Biochemist: The target is the cation tolerance protein CutA from Thalassospira.

Target sequence: MVMAYVTVPDMDCARKIARSALGARLAACANILPSMTSVYEWNGEVEEASETVLLLKTEKQIFSKLQAHVLDIHPYDTPCVLEVPLGRINDGYAAWLHQQVS

Starting nanobody: QVQLVETGGGLVQPGGSLRLSCTASGYSMSYRMMNWVRQAPGKGLEWLSGIGKTGLVPYYVDSVKGRFTISRDNAKNTLYLQMNSLQPDDTAVYFCARIHMFGPRHLTIYWGQGTQVTVSS

Predicted structure:
């Protein structure tokens, strides 16, 4: 089991991507963290901005297809779509997750 | 130099259909998701629909879902909007838009000239 870590500009974007990925059965569920602060350099200056974090849970063998799907519709020119590998998970949740992406 | 040209607007009766086209020049449309946006008389811009760069994943606002269909033909460098079941409140100038976003604070939008759609008896 893996988690896709995705940063997006706002809640509307997060919801759109989540609904699309779940509808394609590429992710079992989505968790949306509505506010976080990004700190980065832009044109030689450090900037701060508010963004939204989208977490998509899926199986390891599906991740590449999920990533391609998210990249297809992501609004950024250089999107962040990262794999976060997961260790142990409880069996009931693993079984449920498998059924959502089968 | 990027240019977007919309065509296919016109006058149509309620319940009618139109197909809008948007042809790009100066870049390949295949590198970006594309969007349709409209502006009704005296109103702000309303984003309607977008489609991923492969053409496989469309999305719509609720007010047009089921009536409008976005599609693209990357080989012809063209974006389409099939509009069915048109009603008077669909009357607007319709724009094709390519959006570049370099993070949440840096946005550039390329617009077409727009095409007028008028729905009236």
């Amino acid at each position: 089991m893996v988690m896709a870590y995705v940063t997006v500009p706002d809640m509307d974007c997060a919801r759109k991507i989540a609904r699309s990925a779940l509808g394609a059965r590429l992710a079992a569920c989505a968790n949306i963290l509505p506010s976080m602060t990004s700190v980065y350099e832009w044109n030689g200056e450090v900037e701060e901005a508010s963004e939204t974090v989208l977490l998509l849970k899926t199986e390891k063998q599906i991740f590449s297809k999920l990533q391609a799907h998210v990249l297809d519709i992501h609004p950024y020119d250089t999107p962040c779509v990262l794999e976060v590998p997961l260790g142990r998970i409880n069996d009931g949740y693993a079984a449920w997750l498998h059924q959502q992406v089968s | 130099q990027v240019q977007l040209v919309e065509t296919g607007g016109g006058l149509v009766q309620p319940g009618g259909s139109l197909r809008l086209s948007c042809t790009a020049s100066g870049y390949s449309m295949s590198y970006r998701m594309m969007n349709w946006v409209r502006q009704a008389p005296g109103k702000g811009l309303e984003w309607l629909s977008g489609i991923g760069k492969t053409g496989l994943v469309p999305y719509y606002v609720d007010s047009v879902k089921g009536r409008f269909t976005i599609s693209r033909d990357n080989a012809k460098n063209t974006l389409y909007l099939q509009m069915n079941s048109l009603q008077p409140d669909d009357t607007a100038v319709y724009f094709c838009a390519r959006i570049h976003m370099f993070g949440p604070r840096h946005l550039t939008i390329y617009w077409g000239q727009g095409t007028q759609v008028t729905v009236s008896s």

Structural biologist: Every structure and change in binding here is a computational prediction, not a measurement.

Biochemist: Numbering each chain sequentially, what do the nanobody substitutions M33I and F102G do?

Structural biologist: M33 in CDR1 rests against target I73, and F102 in CDR3 against target W42 and D77. The modelled interaction gets stronger, making this variant the template for further substitutions. I33 reaches target P75 as well as I73, G102 only grazes its neighbours, and binder P104 picks up target Y76. Branched isoleucine may fit better, but either substitution could be responsible.

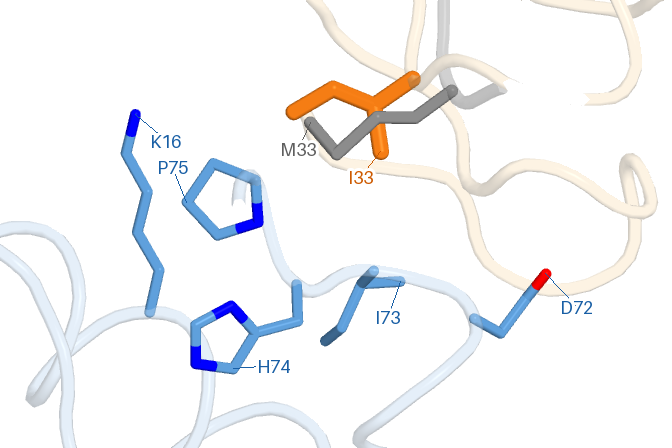
M33I near target I73 and P75, with the old side chain gray, the new one orange and target residues blue. Here and below, any dashes link polar atoms that lie close in one sampled model; the text goes by what most predictions agree on, which may be fewer bonds.

Biochemist: What about G102P?

Structural biologist: That glycine hardly meets target W42 and D77. Proline strengthens the modelled interaction and joins the template. Its ring lies against W42, probably adding nonpolar contact while restraining the loop.

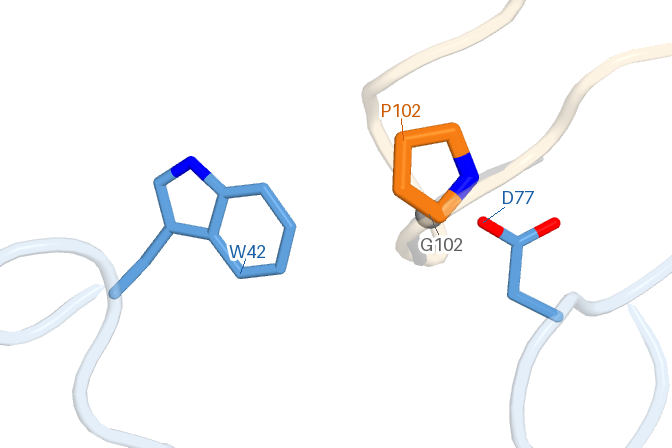
G102P beside target W42 and D77.

Biochemist: And V57K, in CDR2?

Structural biologist: V57 sits against H69 and I73 on a target helix. The predicted interaction gets weaker, so valine stays. Lysine merely brushes target S20, G23, A24 and H69, suggesting that a long, charged chain cannot replace compact hydrophobic packing here.

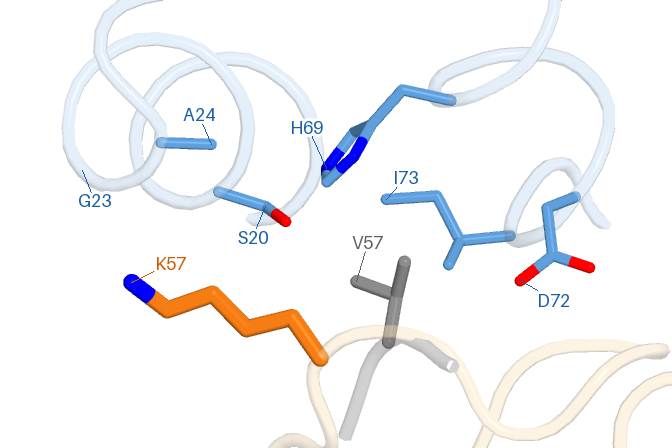
V57K with target S20, H69 and I73.

Biochemist: How does G103I with R105K fare?

Structural biologist: In CDR3, G103 skims target W42, while R105 hydrogen-bonds to the backbone of target E48 and leans on A49. The pair weakens the modelled interaction and is dropped. I103 gains packing against target Y40 and W42, but K105 keeps only faint contacts. Losing arginine's hold on that strand may outweigh the gain.

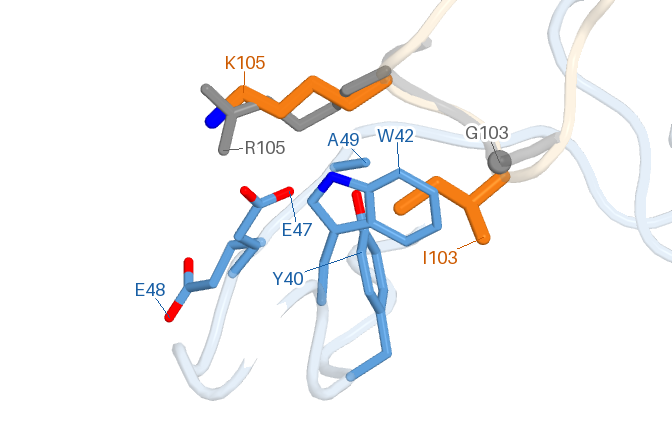
G103I and R105K among target Y40, W42, E48 and A49.

Biochemist: What happens with L56Y and P102L?

Structural biologist: L56 in CDR2 only grazes target D72, and P102 lies on target W42. The computed interaction is much weaker, so the template stands. Y56 finds no stable partner, although L102 contacts target W42 and D77. The contacts don't explain so large a drop; lost proline rigidity might contribute.

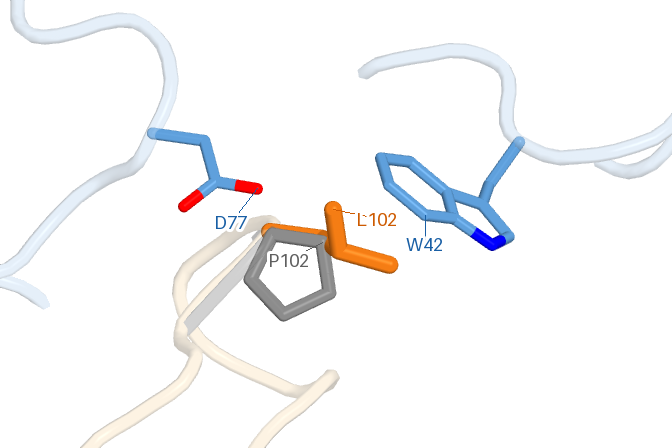
P102L next to target W42 and D77.

Biochemist: What does K53H do?

Structural biologist: K53 in CDR2 packs against target D72, makes backbone hydrogen bonds with it, and also bonds to the backbone of target L71 and H74. With histidine the modelled interaction weakens, and lysine is retained. The D72 contacts survive, but the other two bonds go. Lysine's flexible, positive side chain probably suits the carbonyls exposed at this helix end.

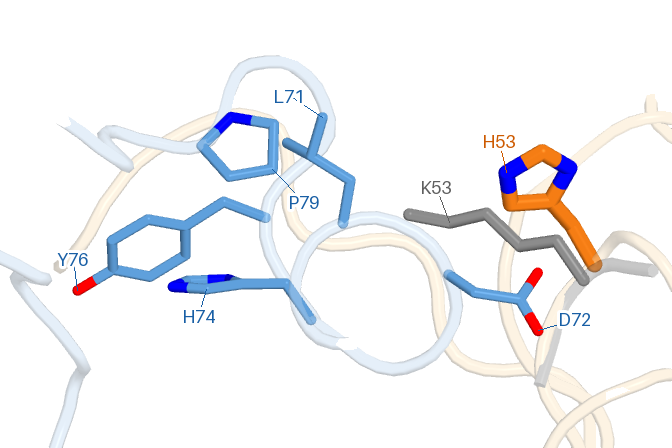
K53H near target L71, D72 and H74.

Biochemist: And K53T?

Structural biologist: This replaces the same lysine bonded to target L71, D72 and H74. The predicted interaction becomes far weaker, leaving the template unchanged. Threonine bonds only to D72, while binder I33 loses its packing with target P75, and binder T54 its packing with D72. Threonine seems too short to span the helix end.

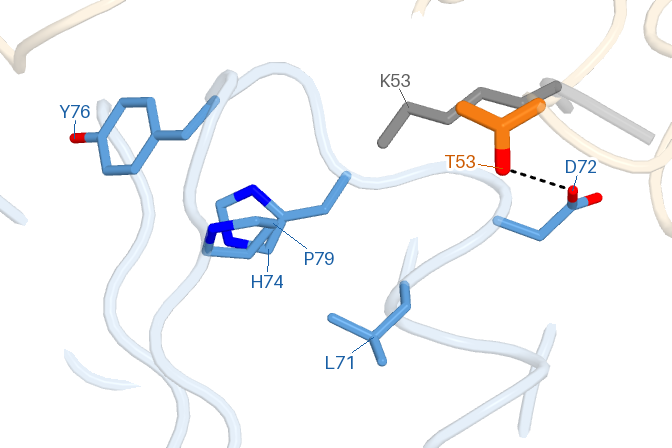
K53T with target L71, D72 and H74.

Biochemist: How about G103A?

Structural biologist: G103 makes only glancing contact with target W42. The modelled interaction is essentially unchanged, so glycine stays. Alanine nestles against target Y40 and W42, but binder P104 loses target A49, and these effects may cancel.

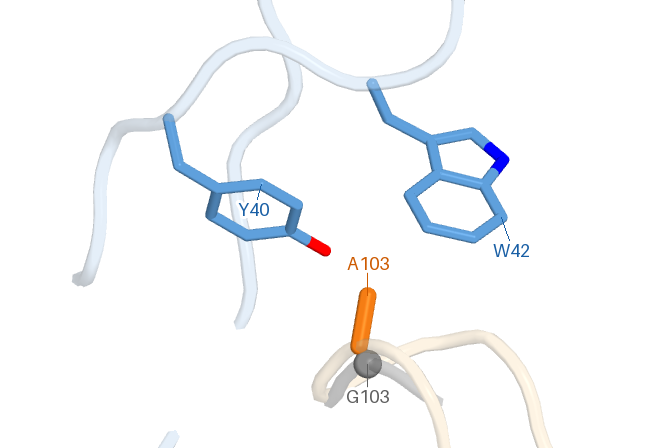
G103A beside target Y40 and W42.

Biochemist: What comes of T54R with V57P?

Structural biologist: In CDR2, T54 hydrogen-bonds to target D72 through both backbone and side chain, and V57 covers target H69 and I73. This variant greatly weakens the computed interaction and is set aside. R54 lacks the side-chain bond, P57 has no lasting contact, and binder R32 loses its salt bridge to target D77. Arginine may be too long to replace threonine's hydroxyl, and proline may distort the loop.

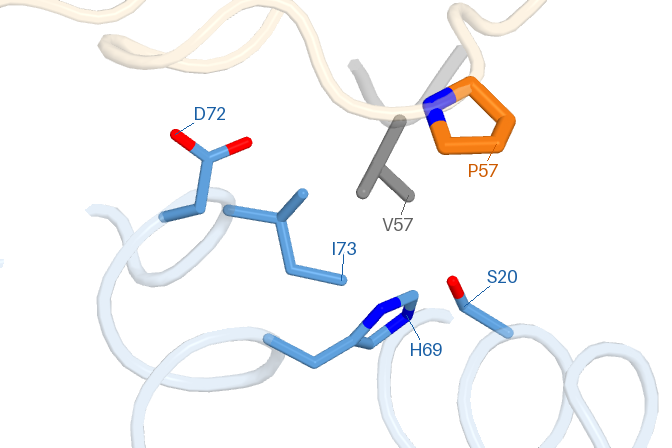
V57P near target H69, D72 and I73.

Biochemist: And K53E together with G103D?

Structural biologist: K53 holds target L71, D72 and H74, while G103 brushes target W42. The modelled interaction gets much weaker, and neither is kept. No reliable pose emerges, so the new contacts are unknown. Glutamate cannot donate lysine's hydrogen bonds, and added negative charge plausibly suits this acidic site poorly.

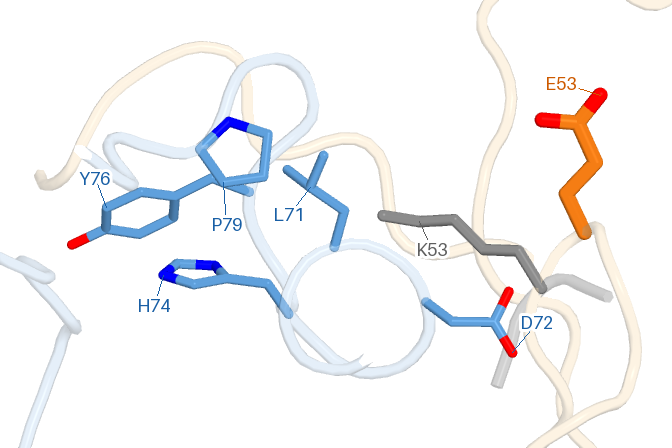
K53E with target L71, D72 and H74.

Biochemist: What about I99L and P102N, both in CDR3?

Structural biologist: I99 scarcely reaches target P75, and P102 rests on target W42. The predicted interaction comes out weaker, so the template holds. L99 has no consistent contact, while N102 still meets W42. A polar, more flexible residue may suit that ring less than proline does, though the two effects aren't separated.

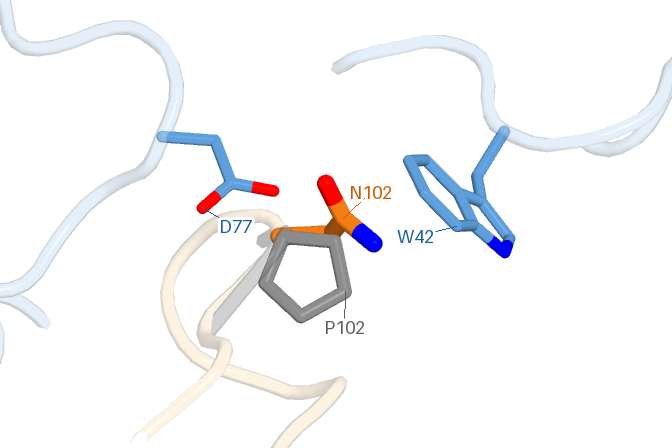
P102N beside target W42 and D77.

Biochemist: How do G52Y and Y59W turn out?

Structural biologist: In CDR2, G52 lightly touches target D72 and I73, and Y59 lies against target K16. The modelled interaction weakens sharply, and both are discarded. Y52 hydrogen-bonds to K16 and presses on D72 and I73, but W59 has no steady partner. Binder I33 also loses target I73 and P75, and binder V57 loses target H69. The added bulk may displace established packing.

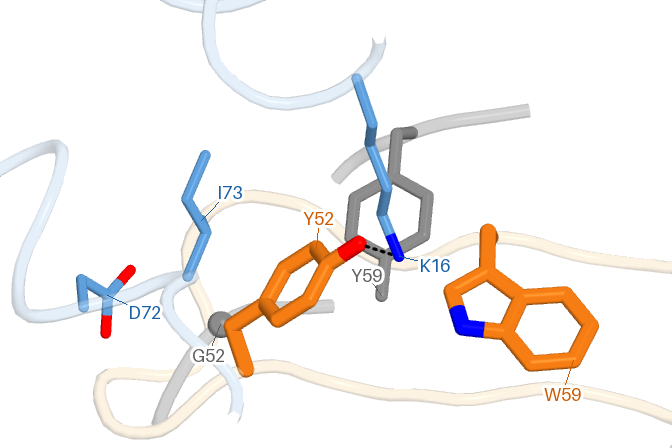
G52Y and Y59W near target K16, D72 and I73.

Biochemist: What follows from G52E with P102G?

Structural biologist: G52 skims target D72 and I73, and P102 contacts target W42. The computed interaction is far weaker, so the template remains. There is no dependable pose to inspect. Glycine at 102 undoes an earlier gain, and glutamate at 52 may add crowding and repulsion beside D72.

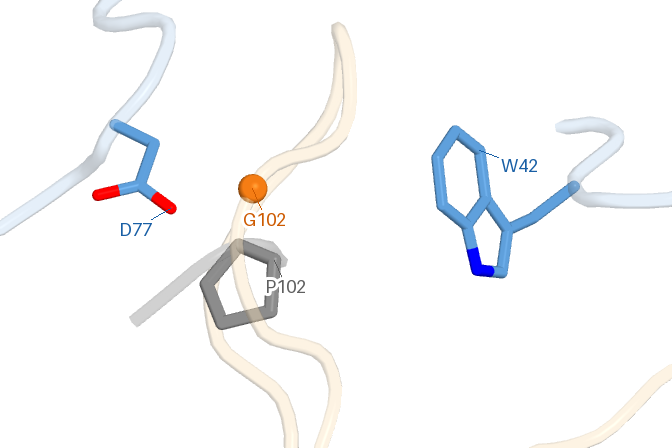
P102G with target W42 and D77.

Biochemist: And R32Y with P102G?

Structural biologist: R32 in CDR1 forms a salt bridge with target D77, and P102 sits on target W42. The modelled interaction gets stronger, and this variant becomes the template. Both new residues touch the target only lightly. Binder M101 gains a backbone hydrogen bond with target P75, while binder I33 loses P75 and binder K53 its bond to target H74. Only R32Y distinguishes this variant from the first one, which it outranks, so tyrosine earns the credit in that background. Perhaps it lets CDR3 settle differently.

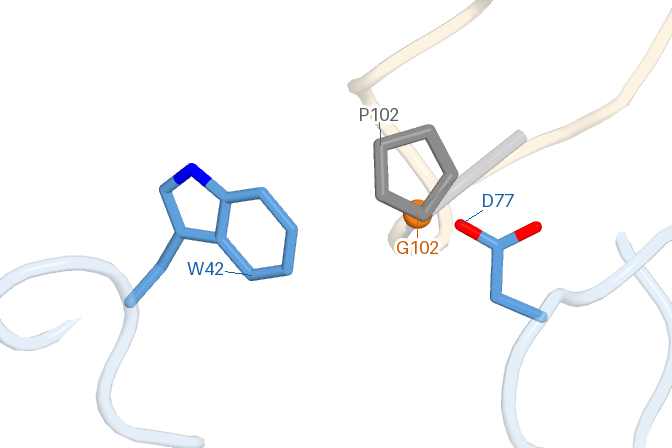
P102G beside target W42 and D77.

Biochemist: What do I33Y and K53Y do?

Structural biologist: I33 now lies against target I73 and H74, and K53 bonds to target L71 and D72. Together they make the predicted interaction much weaker and are not carried forward. The pose is uncertain, but two large rings may overcrowd the helix end.

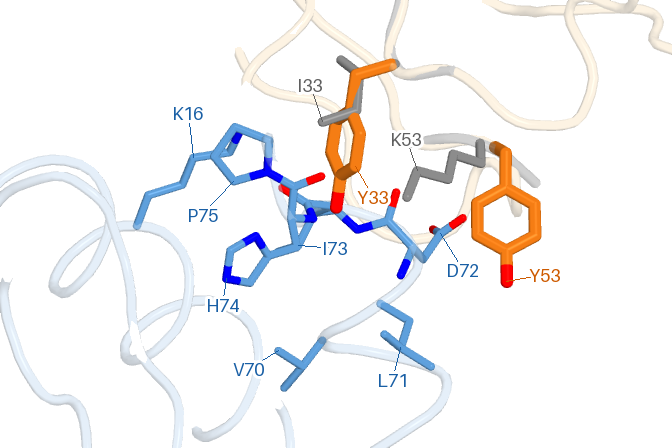
I33Y and K53Y laid onto the template's pose, near target L71, D72, I73 and H74.

Biochemist: And G52Y with K53L?

Structural biologist: G52 grazes target D72 and I73, beside K53's bonds to target L71 and D72. A far weaker modelled interaction results, so the template is retained. No trustworthy pose is found. Leucine's side chain cannot hydrogen-bond, and tyrosine may not fit where glycine sat.

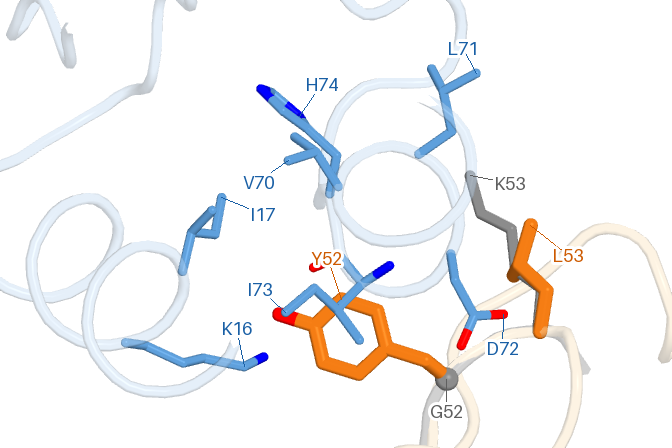
G52Y and K53L laid onto the template's pose, near target L71, D72 and I73.

Biochemist: Which variant ranks highest overall?

Structural biologist: The one carrying R32Y, M33I and F102G relative to the start. Its modelled interaction is much stronger than the starting nanobody's, and its interface is predicted with moderate confidence.

Final sequence: QVQLVETGGGLVQPGGSLRLSCTASGYSMSYYIMNWVRQAPGKGLEWLSGIGKTGLVPYYVDSVKGRFTISRDNAKNTLYLQMNSLQPDDTAVYFCARIHMGGPRHLTIYWGQGTQVTVSS

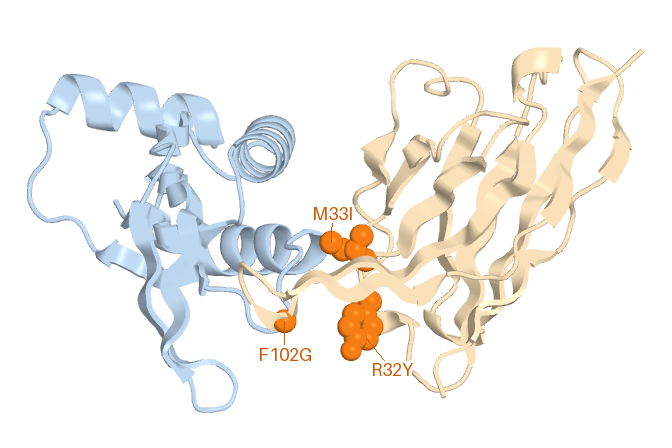
The whole final complex, with the target pale blue, the binder pale orange and side chains differing from the start as orange spheres.

Biochemist: So what does this target want from a binder?

Structural biologist: Along the target helix from H69 to I73, the predictions favor compact hydrophobic residues at binder positions 33 and 57, lysine at 53 to reach the target backbone, and threonine at 54 to hydrogen-bond with target D72. Glycine appears preferable at 52, though it is only ever replaced alongside another residue.

CDR3 carries the rest. Binder H100 bonds to target D77, and binder M101 lays a nonpolar chain against target P9 and Y76 while pairing with the backbone of P75 and D77. Binder P104 fits against target Y40, A49, E51 and Y76. Binder R105 and H106 supply hydrogen bonds to the target strands, at E48 and at W42 and E47 respectively. Of those five binder positions only 105 is varied, so their roles rest mainly on modelled contacts.

The predictions also favor tyrosine over arginine at binder position 32 when 102 is glycine, and proline over glycine at 102 when 32 is arginine. They disfavor replacing K53 or putting lysine at 57 and, judging from paired substitutions, adding bulk or negative charge beside the target helix.